The target is VRR-NUC domain-containing protein, shown here as a sequence that may be only one domain of it: MTPEAKVKRKITAKLKEMGAYYFYPMTGGYGRSGVPDIIGCYKSRFFGIEVKAGKNKPTALQMKNLREIEEQGGLALVVNEDNVSHIEEFLR
The starting binder is a 67-residue minibinder: MLSKRERRALRREYIGIARNTRAYIRTAQRAKRKNPGDGELTVALRGAIRWLKSKRRQALDEAEALR

Structure prediction before any mutation:
Amino acid sequence: MTPEAKVKRKITAKLKEMGAYYFYPMTGGYGRSGVPDIIGCYKSRFFGIEVKAGKNKPTALQMKNLREIEEQGGLALVVNEDNVSHIEEFLR
Amino acid sequence: MLSKRERRALRREYIGIARNTRAYIRTAQRAKRKNPGDGELTVALRGAIRWLKSKRRQALDEAEALR
Repeated sequence: MTPEAKVKRKITAKLKEMGAYYFYPMTGGYGRSGVPDIIGCYKSRFFGIEVKAGKNKPTALQMKNLREIEEQGGLALVVNEDNVSHIEEFLR
Repeated sequence: MLSKRERRALRREYIGIARNTRAYIRTAQRAKRKNPGDGELTVALRGAIRWLKSKRRQALDEAEALR
């Protein structure tokens, strides 16, 4: 299991605990769209989460998609091992 | 410059993205119908659907440009 997959599993466990609705919009092929790894809804806001391991950063296209989510009134997060425990606080 | 083979492969990738976003739009629409009394979820799902429709349109436009 990759480090990113471990972080993603922790994220989904937390989302399930919170009662959030979520799904995985990405295809298995080339990720040229930069669509976040997880799209979901909690309370009145939809959100996108880009999952990273360690010090890895979103690509420029991934950042563009996260900004588009914010422009549409959603919440945009980049989550790694260090902040996965704060997801509920970020989505509140 | 992309070869014809590379253009077809990339076009197939964008078509795949469009199919997956369509599926997620349908999933979100079903969730709205199954939870009509949950106003907060409905508002959030409308936002998600709007964004997903934009991403699907972008993917289809990219695929068309690669014909």
Everything below, structures and outcomes alike, is computed by a structure prediction model, and no experiment has checked it.

## Step 1: Leu45 to Ile

Following Leu45 to Ile, this binder is predicted to bind the target less tightly than the starting design, which remains the incumbent. Leu45 sits on helix 2, where its side chain packs against the target's Tyr21 and Cys41. With Ile, the model finds no placement it trusts, so no replacement contacts can be read. The two side chains are equally greasy and equal in size, so the difference probably lies in shape: Ile branches closer to the backbone and may fill the same space less well.

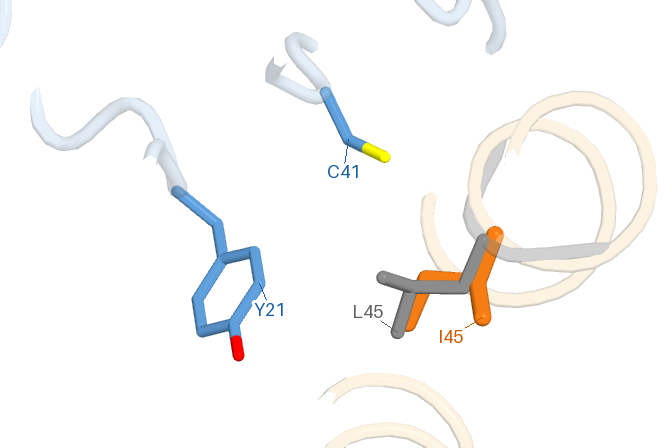
Leu45 to Ile beside the target's Tyr21 and Cys41, with the old side chain in gray, the new one in orange and the target's residues in blue. These views use one predicted model apiece and draw its polar contacts as dashes; the text counts only contacts that most of the models share.

## Step 2: Tyr14 to Phe

Modeling suggests that, upon Tyr14 to Phe, the binder loses a large part of its affinity for the target, and the incumbent stays. Tyr14 is on helix 1 and makes only glancing contact with the target's Arg32. The edit removes a single hydroxyl group and keeps the aromatic ring, yet the variant has no reliable predicted pose. So slight a contact does not explain so large a predicted loss, and the cause stays open.

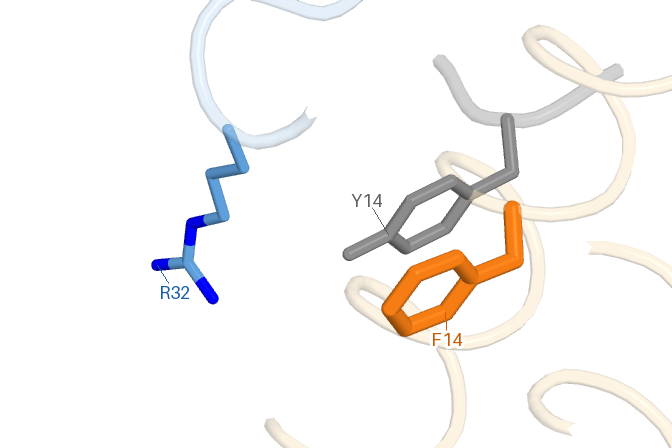
Tyr14 to Phe on helix 1, with the target's Arg32.

## Step 3: Glu13 to Asp, Asn20 to Asp and Ala44 to Gly

The variant with Glu13 to Asp, Asn20 to Asp and Ala44 to Gly is predicted to bind the target far better, and it becomes the incumbent. On helix 1, Glu13 packs on the target's Tyr30 and Arg32, bonds to the backbone of Gly31 and forms a salt bridge with Arg32; the shorter Asp13 keeps only the salt bridge. Asp20 now packs on the target's Tyr30, where Asn20 merely grazes Met26 and Thr27. On helix 2, Ala44 packs on the target's Cys41, Ser44 and Arg45, while Gly44 touches that strand only lightly. Contacts are lost as well as gained, so they do not account for the improvement, and the three edits cannot be separated here.

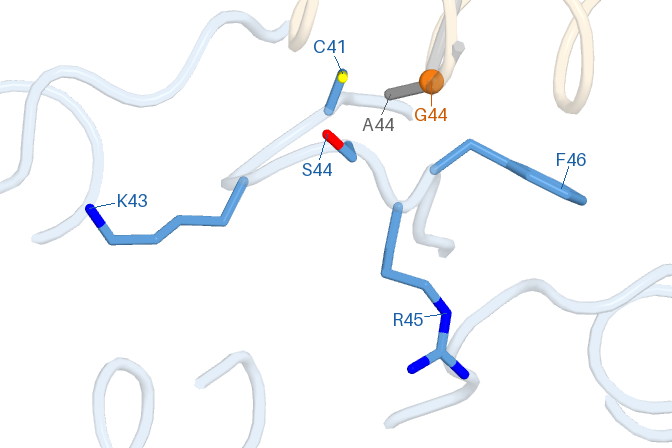
Ala44 to Gly on helix 2, near the target's Cys41, Lys43, Ser44, Arg45 and Phe46.

## Step 4: Asp13 to Phe

Following Asp13 to Phe, this binder is expected to bind the target less tightly, so the incumbent is kept. Asp13 forms a salt bridge with the target's Arg32. Phe13 still packs on that arginine but cannot pair with its charge, and the neighboring contact between Asp20 and the target's Tyr30 disappears too. The likely reason is the lost charge pairing, which a ring lying against Arg32 does not seem to repay.

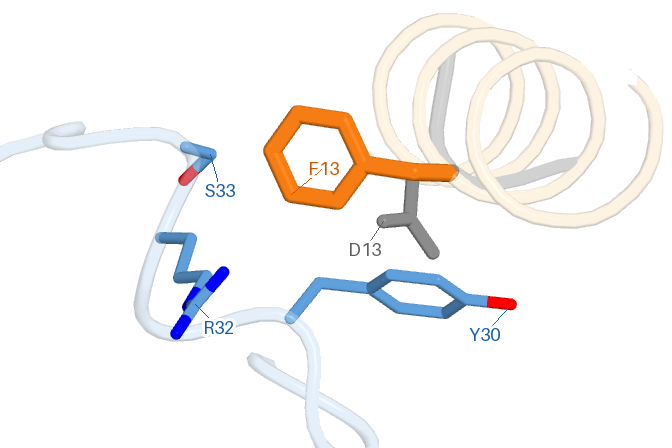
Asp13 to Phe on helix 1, with the target's Tyr30, Arg32 and Ser33.

## Step 5: Leu45 to Asn

Modeling suggests that, upon Leu45 to Asn, the binder loses much of its affinity for the target, and the incumbent stands. In the incumbent, Leu45 packs on the target's Tyr21. Asn is smaller and polar, and the model cannot place this variant with confidence. A plausible reading is that a polar group is poorly suited to a spot where the binder offers a greasy side chain to an aromatic ring.

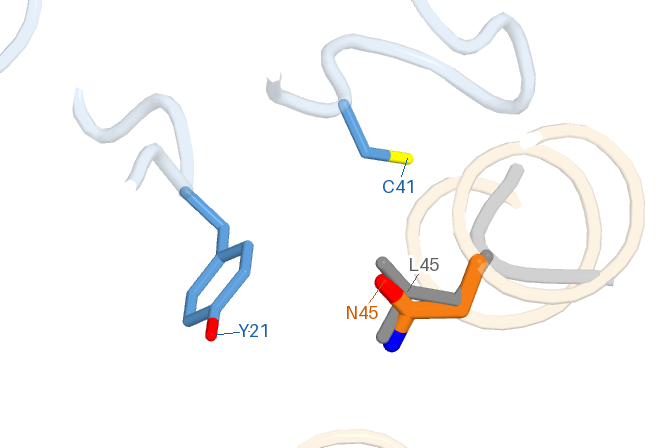
Leu45 to Asn, laid onto the earlier design's pose, with the target's Tyr21 and Cys41.

## Step 6: Arg19 to Asn, Tyr24 to Phe and Arg50 to Trp

The variant with Arg19 to Asn, Tyr24 to Phe and Arg50 to Trp is predicted to bind the target far worse, and it is set aside. Residue 19, on helix 1, has no lasting contact with the target before or after. Tyr24, also on helix 1, packs on the target's Phe23, Pro25 and Met26 and bonds to the backbone of Met26. Phe24 keeps Phe23 and Pro25 and adds the target's Tyr24 and Val35, but loses that bond. On helix 2, Arg50 gives up a hydrogen bond to the backbone of the target's Gln72, and Trp50 packs on Gln72 instead. Two polar links vanish together, which may explain the loss, though no single edit can be blamed.

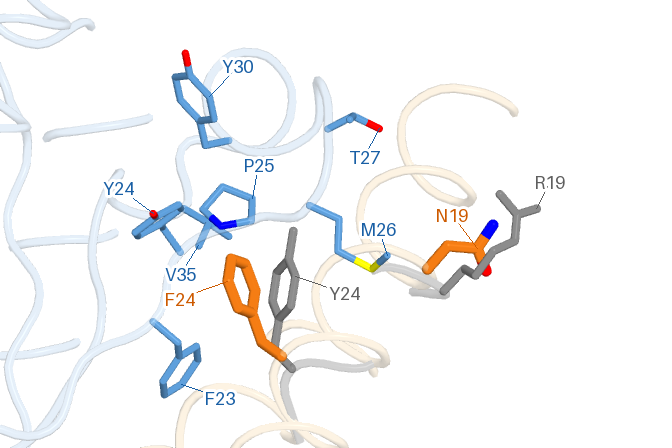
Tyr24 to Phe and Arg19 to Asn on helix 1, with the target's Phe23, Tyr24, Pro25, Met26, Thr27, Tyr30 and Val35.

## Step 7: Lys55 to Asp

Following Lys55 to Asp, this binder is predicted to bind the target much less tightly, and the incumbent is unchanged. Lys55, on helix 2, forms a salt bridge with the target's Glu68 and a hydrogen bond to Asn65, despite lying close to the like-charged Lys64. Asp reverses the charge, and no trustworthy pose emerges. The probable reason is that a negative side chain would face Glu68 with repulsion where there had been attraction.

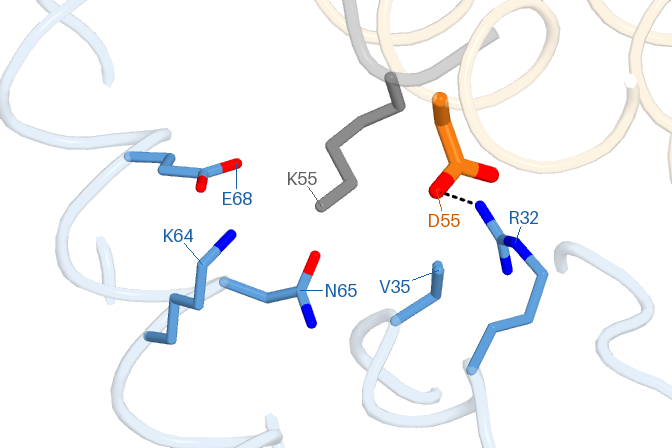
Lys55 to Asp on helix 2, with the target's Arg32, Val35, Lys64, Asn65 and Glu68.

## Step 8: Gly44 to Leu

Modeling suggests that, upon Gly44 to Leu, the binder loses a great deal of affinity for the target, and Gly44 stays in the incumbent. Gly44 lies on helix 2, just brushing the target's Cys41, Ser44, Arg45 and Phe46. The Leu variant has no dependable pose. Size is the likely problem: where glycine already touches the strand, a large side chain probably has little room.

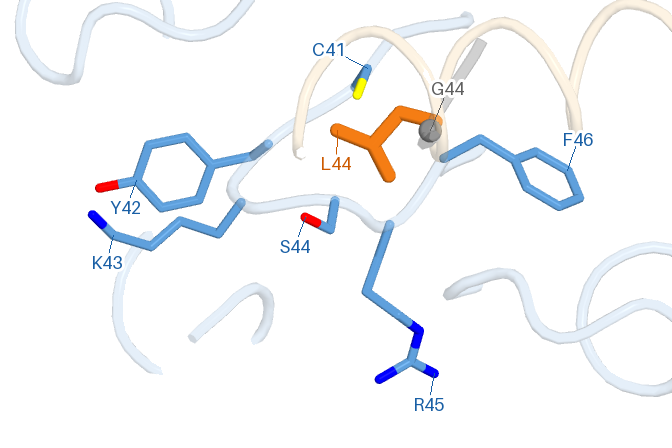
Gly44 to Leu, laid onto the earlier design's pose, with the target's Cys41, Tyr42, Lys43, Ser44, Arg45 and Phe46.

## Step 9: Ala23 to Ser, Tyr24 to Pro and Glu40 to Leu

The variant with Ala23 to Ser, Tyr24 to Pro and Glu40 to Leu is predicted to bind the target far worse, leaving the incumbent in place. Ala23, on helix 1, has no steady partner on the target. Its neighbor Tyr24 packs on the target's Phe23, Pro25 and Met26 and bonds to the backbone of Met26. Glu40, on helix 2, packs on the target's Lys43 and Ser44. None of the new side chains is placed reliably. Replacing the acidic Glu40 beside a lysine with a neutral Leu may contribute, but the edits come as a set and their shares are unknown.

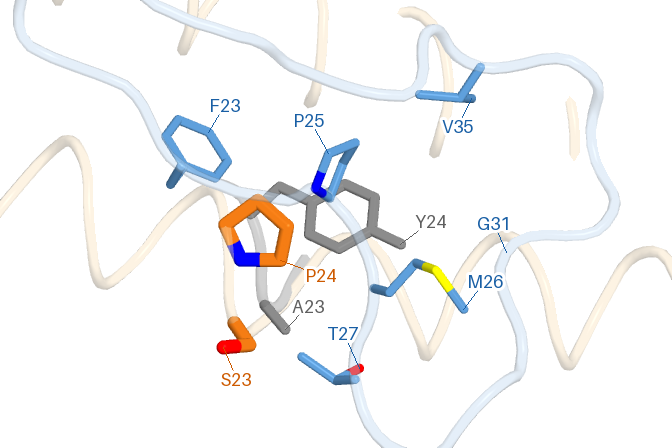
Tyr24 to Pro and Ala23 to Ser, laid onto the earlier design's pose, with the target's Phe23, Pro25, Met26, Thr27, Gly31 and Val35.

## Step 10: Thr27 to Met, Gly44 to Leu and Leu52 to Ala

Following Thr27 to Met, Gly44 to Leu and Leu52 to Ala, this binder is predicted to bind the target far less tightly, and the incumbent holds. Thr27, on helix 1, packs on the target's Phe23; Leu52, on helix 2, just reaches the target's Ile39; Gly44 skims the strand around Ser44. The variant has no confident placement. Leu44 on its own already carries a large predicted loss, so its bulk may be enough to explain this one. What the other two edits do cannot be told.

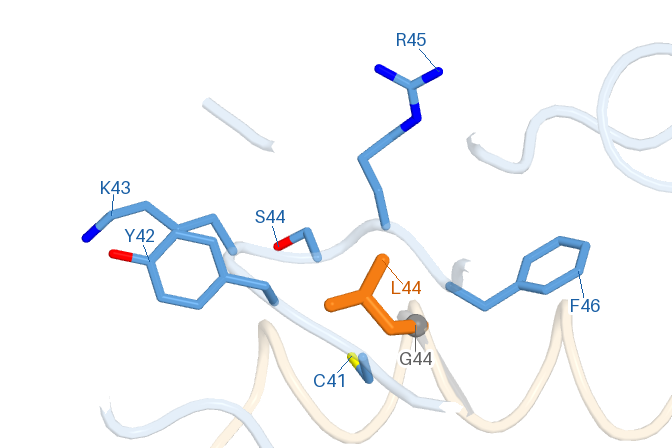
Gly44 to Leu, laid onto the earlier design's pose, with the target's Cys41, Tyr42, Lys43, Ser44, Arg45 and Phe46.

## Step 11: Ile17 to Tyr, Val43 to Lys and Lys55 to Arg

Modeling suggests that, upon Ile17 to Tyr, Val43 to Lys and Lys55 to Arg, the binder loses much of its affinity for the target, and none of the edits is kept. On helix 1, Ile17 packs on the target's Ser33; Tyr17 does too, adding Val35 and a hydrogen bond to Asn65. On helix 2, Lys43 packs on the target's Ser44 as Val43 does. Arg55 preserves the salt bridge with the target's Glu68 but not the hydrogen bond to Asn65. The contacts look nearly as rich as before, so they explain little. One possibility is that Lys43 adds positive charge near the target's own Lys43 and Arg45.

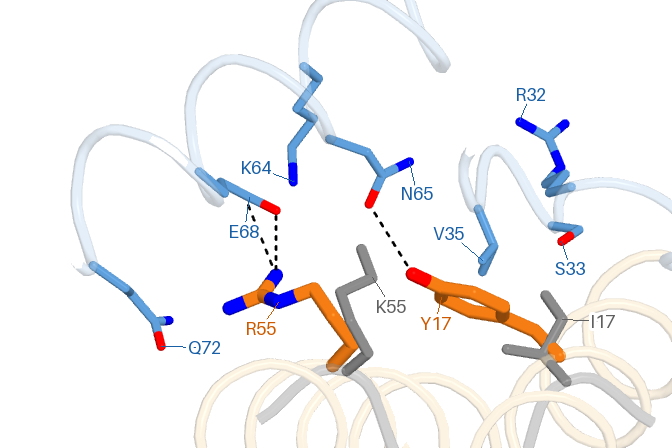
Lys55 to Arg and Ile17 to Tyr, with the target's Arg32, Ser33, Val35, Lys64, Asn65, Glu68 and Gln72.

## Step 12: Asp20 to Asn

The Asp20 to Asn variant is predicted to bind the target better, and it becomes the incumbent, restoring the starting residue at this helix 1 position. Asp20 packs on the target's Tyr30, whereas Asn20 packs on Thr27. Elsewhere, Tyr24 gains the target's Val35 and Lys55 gains Gly34, while Trp51 gives up Asn65 and Glu68. This exchange of contacts does not clearly explain the gain. Removing a negative charge is the only chemical change, and the loop may simply accept a neutral polar group more readily.

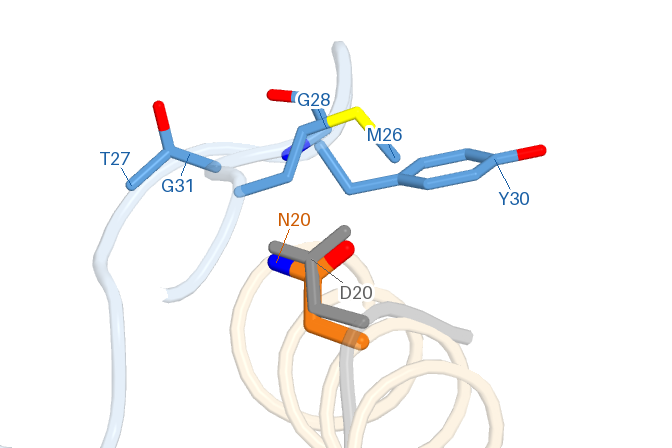
Asp20 to Asn on helix 1, with the target's Met26, Thr27, Gly28, Tyr30 and Gly31.

## Step 13: Trp51 to Phe

Following Trp51 to Phe, this binder is expected to bind the target less tightly, and Trp51 remains in the incumbent. Trp51, on helix 2, packs on the target's Val35, Pro36, Ile39, Phe46, Ile69 and Gln72. Phe51 keeps Pro36, Phe46, Ile69 and Gln72 and picks up Glu68, but no longer reaches Val35 or Ile39. New hydrogen bonds appear, from the backbone of residue 51 to Gln72 and from the binder's Gln58 to Lys64 and Glu68. They do not seem to make up for the smaller ring, which probably covers less of this greasy patch.

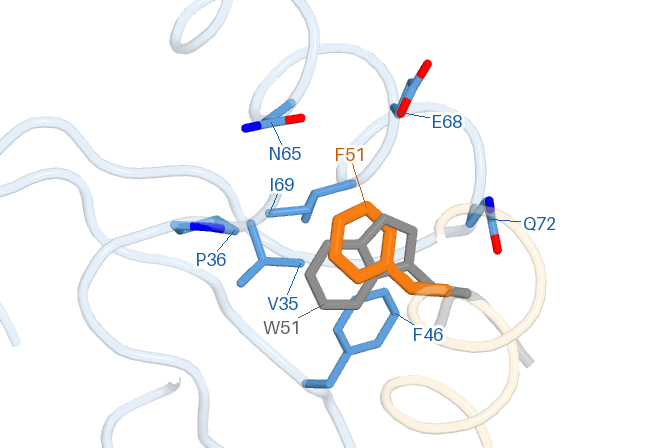
Trp51 to Phe on helix 2, with the target's Val35, Pro36, Phe46, Asn65, Glu68, Ile69 and Gln72.

## Step 14: Ile17 to Glu, Thr27 to Leu and Gly47 to Trp

Modeling suggests that, upon Ile17 to Glu, Thr27 to Leu and Gly47 to Trp, the binder loses much of its affinity for the target, and the incumbent survives. On helix 1, Ile17 packs on the target's Arg32 and Gly34, while Glu17 packs only on Ser33 and forms no salt bridge with Arg32. Residue 27 packs on the target's Phe23 either way. On helix 2, Gly47 grazes the target's Phe46, and Trp47 packs on it fully. Meanwhile Leu45 loses Tyr21 and Trp51 loses Ile39. The bulk of Trp47 may push its neighbors out of place, but the edits are not separated.

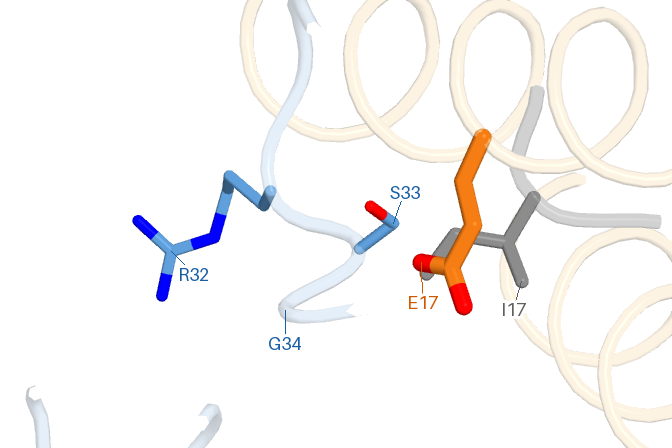
Ile17 to Glu on helix 1, with the target's Arg32, Ser33 and Gly34.

## Step 15: Tyr24 to Asn

The Tyr24 to Asn variant is predicted to bind the target better, and it becomes the incumbent. Tyr24 packs on the target's Phe23, Pro25 and Val35. Asn24 keeps the first two, exchanges Val35 for Met26, and forms a hydrogen bond to the backbone of Met26. Nearby on helix 1, Asp13 now packs on the target's Tyr30, Tyr14 on Arg32 and Asn20 on Met26. A small polar side chain probably suits this spot because it can bond to the loop's backbone without needing the room of a large ring.

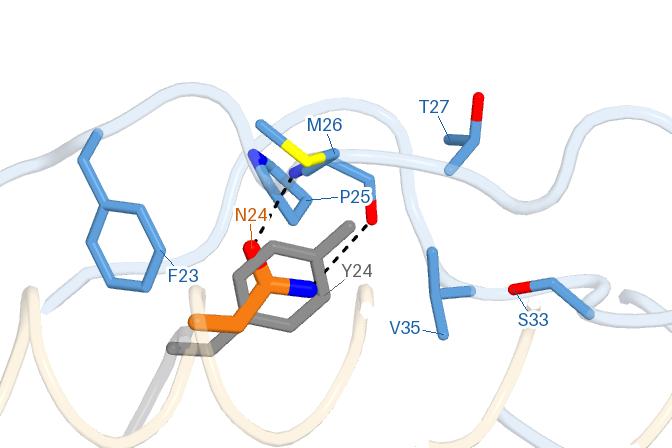
Tyr24 to Asn on helix 1, with the target's Phe23, Pro25, Met26, Thr27, Ser33 and Val35.

## Step 16: Gly44 to Ile

Following Gly44 to Ile, this binder is predicted to bind the target much less tightly, and the incumbent keeps its glycine. Gly44 still lies lightly against the target's Cys41, Ser44, Arg45 and Phe46, and with Ile the model offers no pose to rely on. As with Leu at this position, the likely obstacle is bulk between helix 2 and the strand.

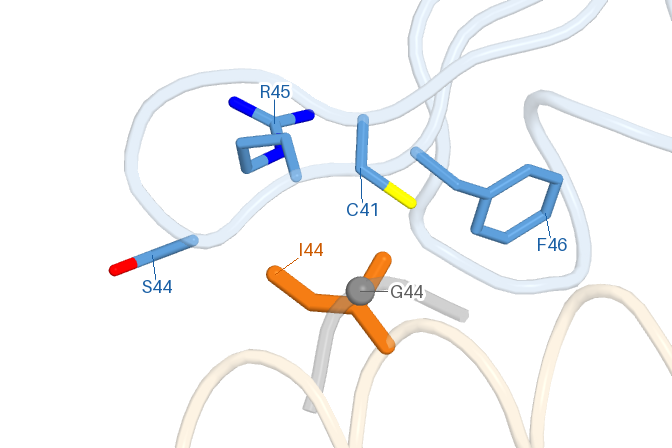
Gly44 to Ile on helix 2, with the target's Cys41, Ser44, Arg45 and Phe46.

## Step 17: Ala31 to Gly, Glu40 to Leu and Ala48 to Pro

Modeling suggests that, upon Ala31 to Gly, Glu40 to Leu and Ala48 to Pro, the binder loses a large share of its affinity for the target, and the incumbent stays. Ala31, on helix 1, packs on the target's Tyr21. On helix 2, Glu40 packs on Lys43 and Ser44, and Ala48 on Phe46. No new contact can be read with confidence. Proline fits badly inside a helix, so Pro48 may disturb helix 2 itself, but the loss belongs to the set.

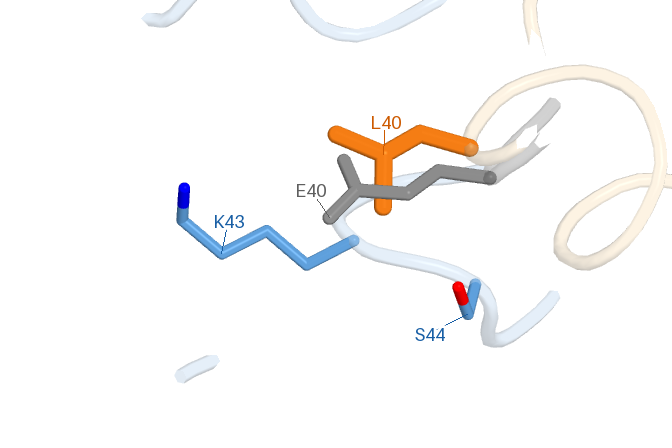
Glu40 to Leu, laid onto the earlier design's pose, with the target's Lys43 and Ser44.

## Step 18: Asp13 to Glu, Asn20 to Asp and Val43 to Ala

The variant with Asp13 to Glu, Asn20 to Asp and Val43 to Ala is predicted to bind the target about as well, so the incumbent is retained. Glu13 keeps the salt bridge with the target's Arg32 and the packing on Tyr30, adding a hydrogen bond to the backbone of Arg32. Asp20 still packs on the target's Met26 and Thr27, but bonds to the backbone of Gly28 instead of Thr27. Ala43 packs on Ser44 as Val43 does, and Trp51 loses Val35. The main chemistry survives, which fits an even result, though opposing effects could be hidden within the set.

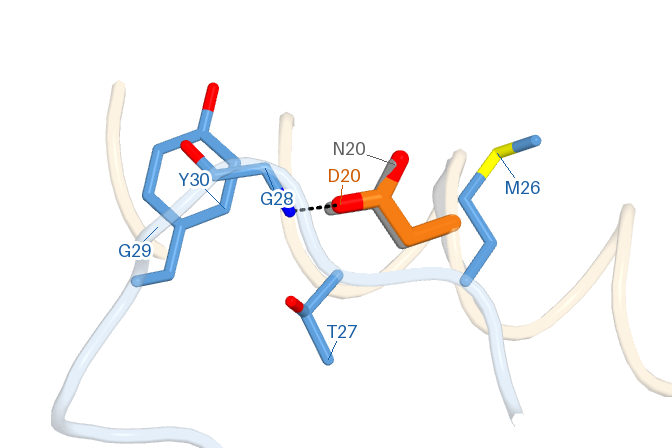
Asn20 to Asp on helix 1, with the target's Met26, Thr27, Gly28, Gly29 and Tyr30.

## Step 19: Asn24 to Asp

Following Asn24 to Asp, this binder is predicted to bind the target as tightly as the incumbent, which is not replaced. Asp24 packs on the same target residues, Phe23, Pro25 and Met26, and keeps the hydrogen bond to the backbone of Met26. Small shifts occur elsewhere: the backbone of Trp51 gains a bond to Gln72, while Asp13 loses Tyr30 and Asn20 loses its bond to the backbone of Thr27. The shared size and polarity of the two side chains probably explain the even outcome.

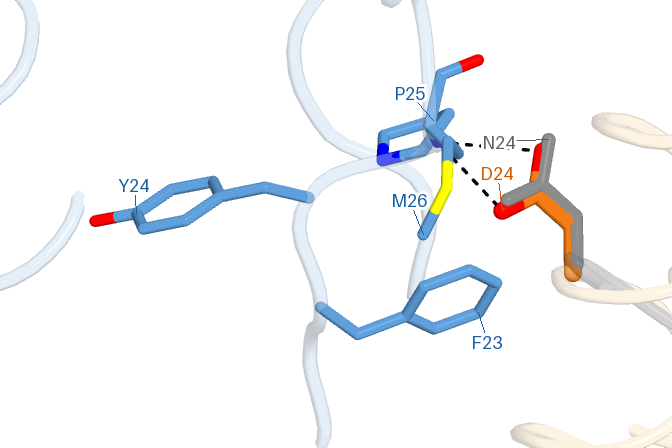
Asn24 to Asp on helix 1, with the target's Phe23, Tyr24, Pro25 and Met26.

## The final design

The best design overall is the one from step 15, predicted to bind far better than the start. It differs from the start by Glu13 to Asp, Tyr24 to Asn and Ala44 to Gly: MLSKRERRALRRDYIGIARNTRANIRTAQRAKRKNPGDGELTVGLRGAIRWLKSKRRQALDEAEALR

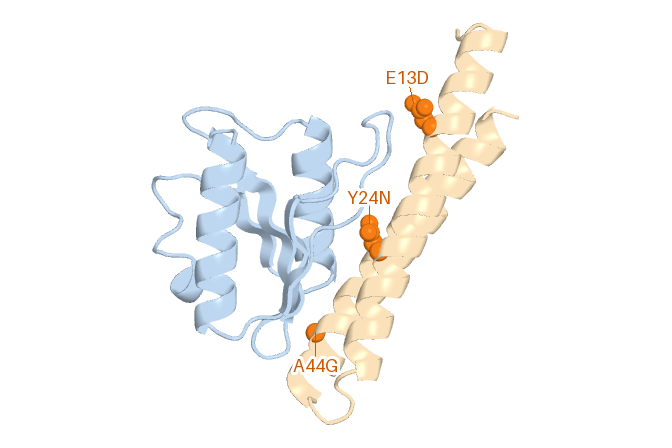
The whole final complex, with the target in pale blue, the binder in pale orange and the side chains that differ from the start as orange spheres.

## What this target wants from a binder

The predictions favor a two-helix binder that sets greasy contacts at the center of helix 2 and polar or charged ones around them. Trp51 covers the patch formed by the target's Val35, Pro36, Ile39, Phe46 and Ile69, and a smaller ring there is predicted to cost affinity. Leu45 belongs against Tyr21: Ile is expected to be worse and Asn much worse. Position 44 should stay small, since Leu and Ile each bring a large predicted loss. Glycine arrived there alongside other edits, so its advantage over alanine is unproven.

Charge matters at the edges. Position 55 favors a positive side chain facing Glu68, and Asp is strongly disfavored; Arg has been tried only within a losing set. Position 13 favors an acid facing Arg32, with Asp or Glu both workable and Phe worse. Glu40, beside the target's Lys43, is best left alone, though Leu there has failed only in company.

Along the loop from Pro25 to Gly28, small polar side chains do well. Asn or Asp at position 24 can bond to the backbone of Met26. At position 20, Asn is predicted to beat Asp when tested alone, yet a set containing Asp breaks even, so that preference is tentative. Tyr14 should be kept, even though its contacts do not show why.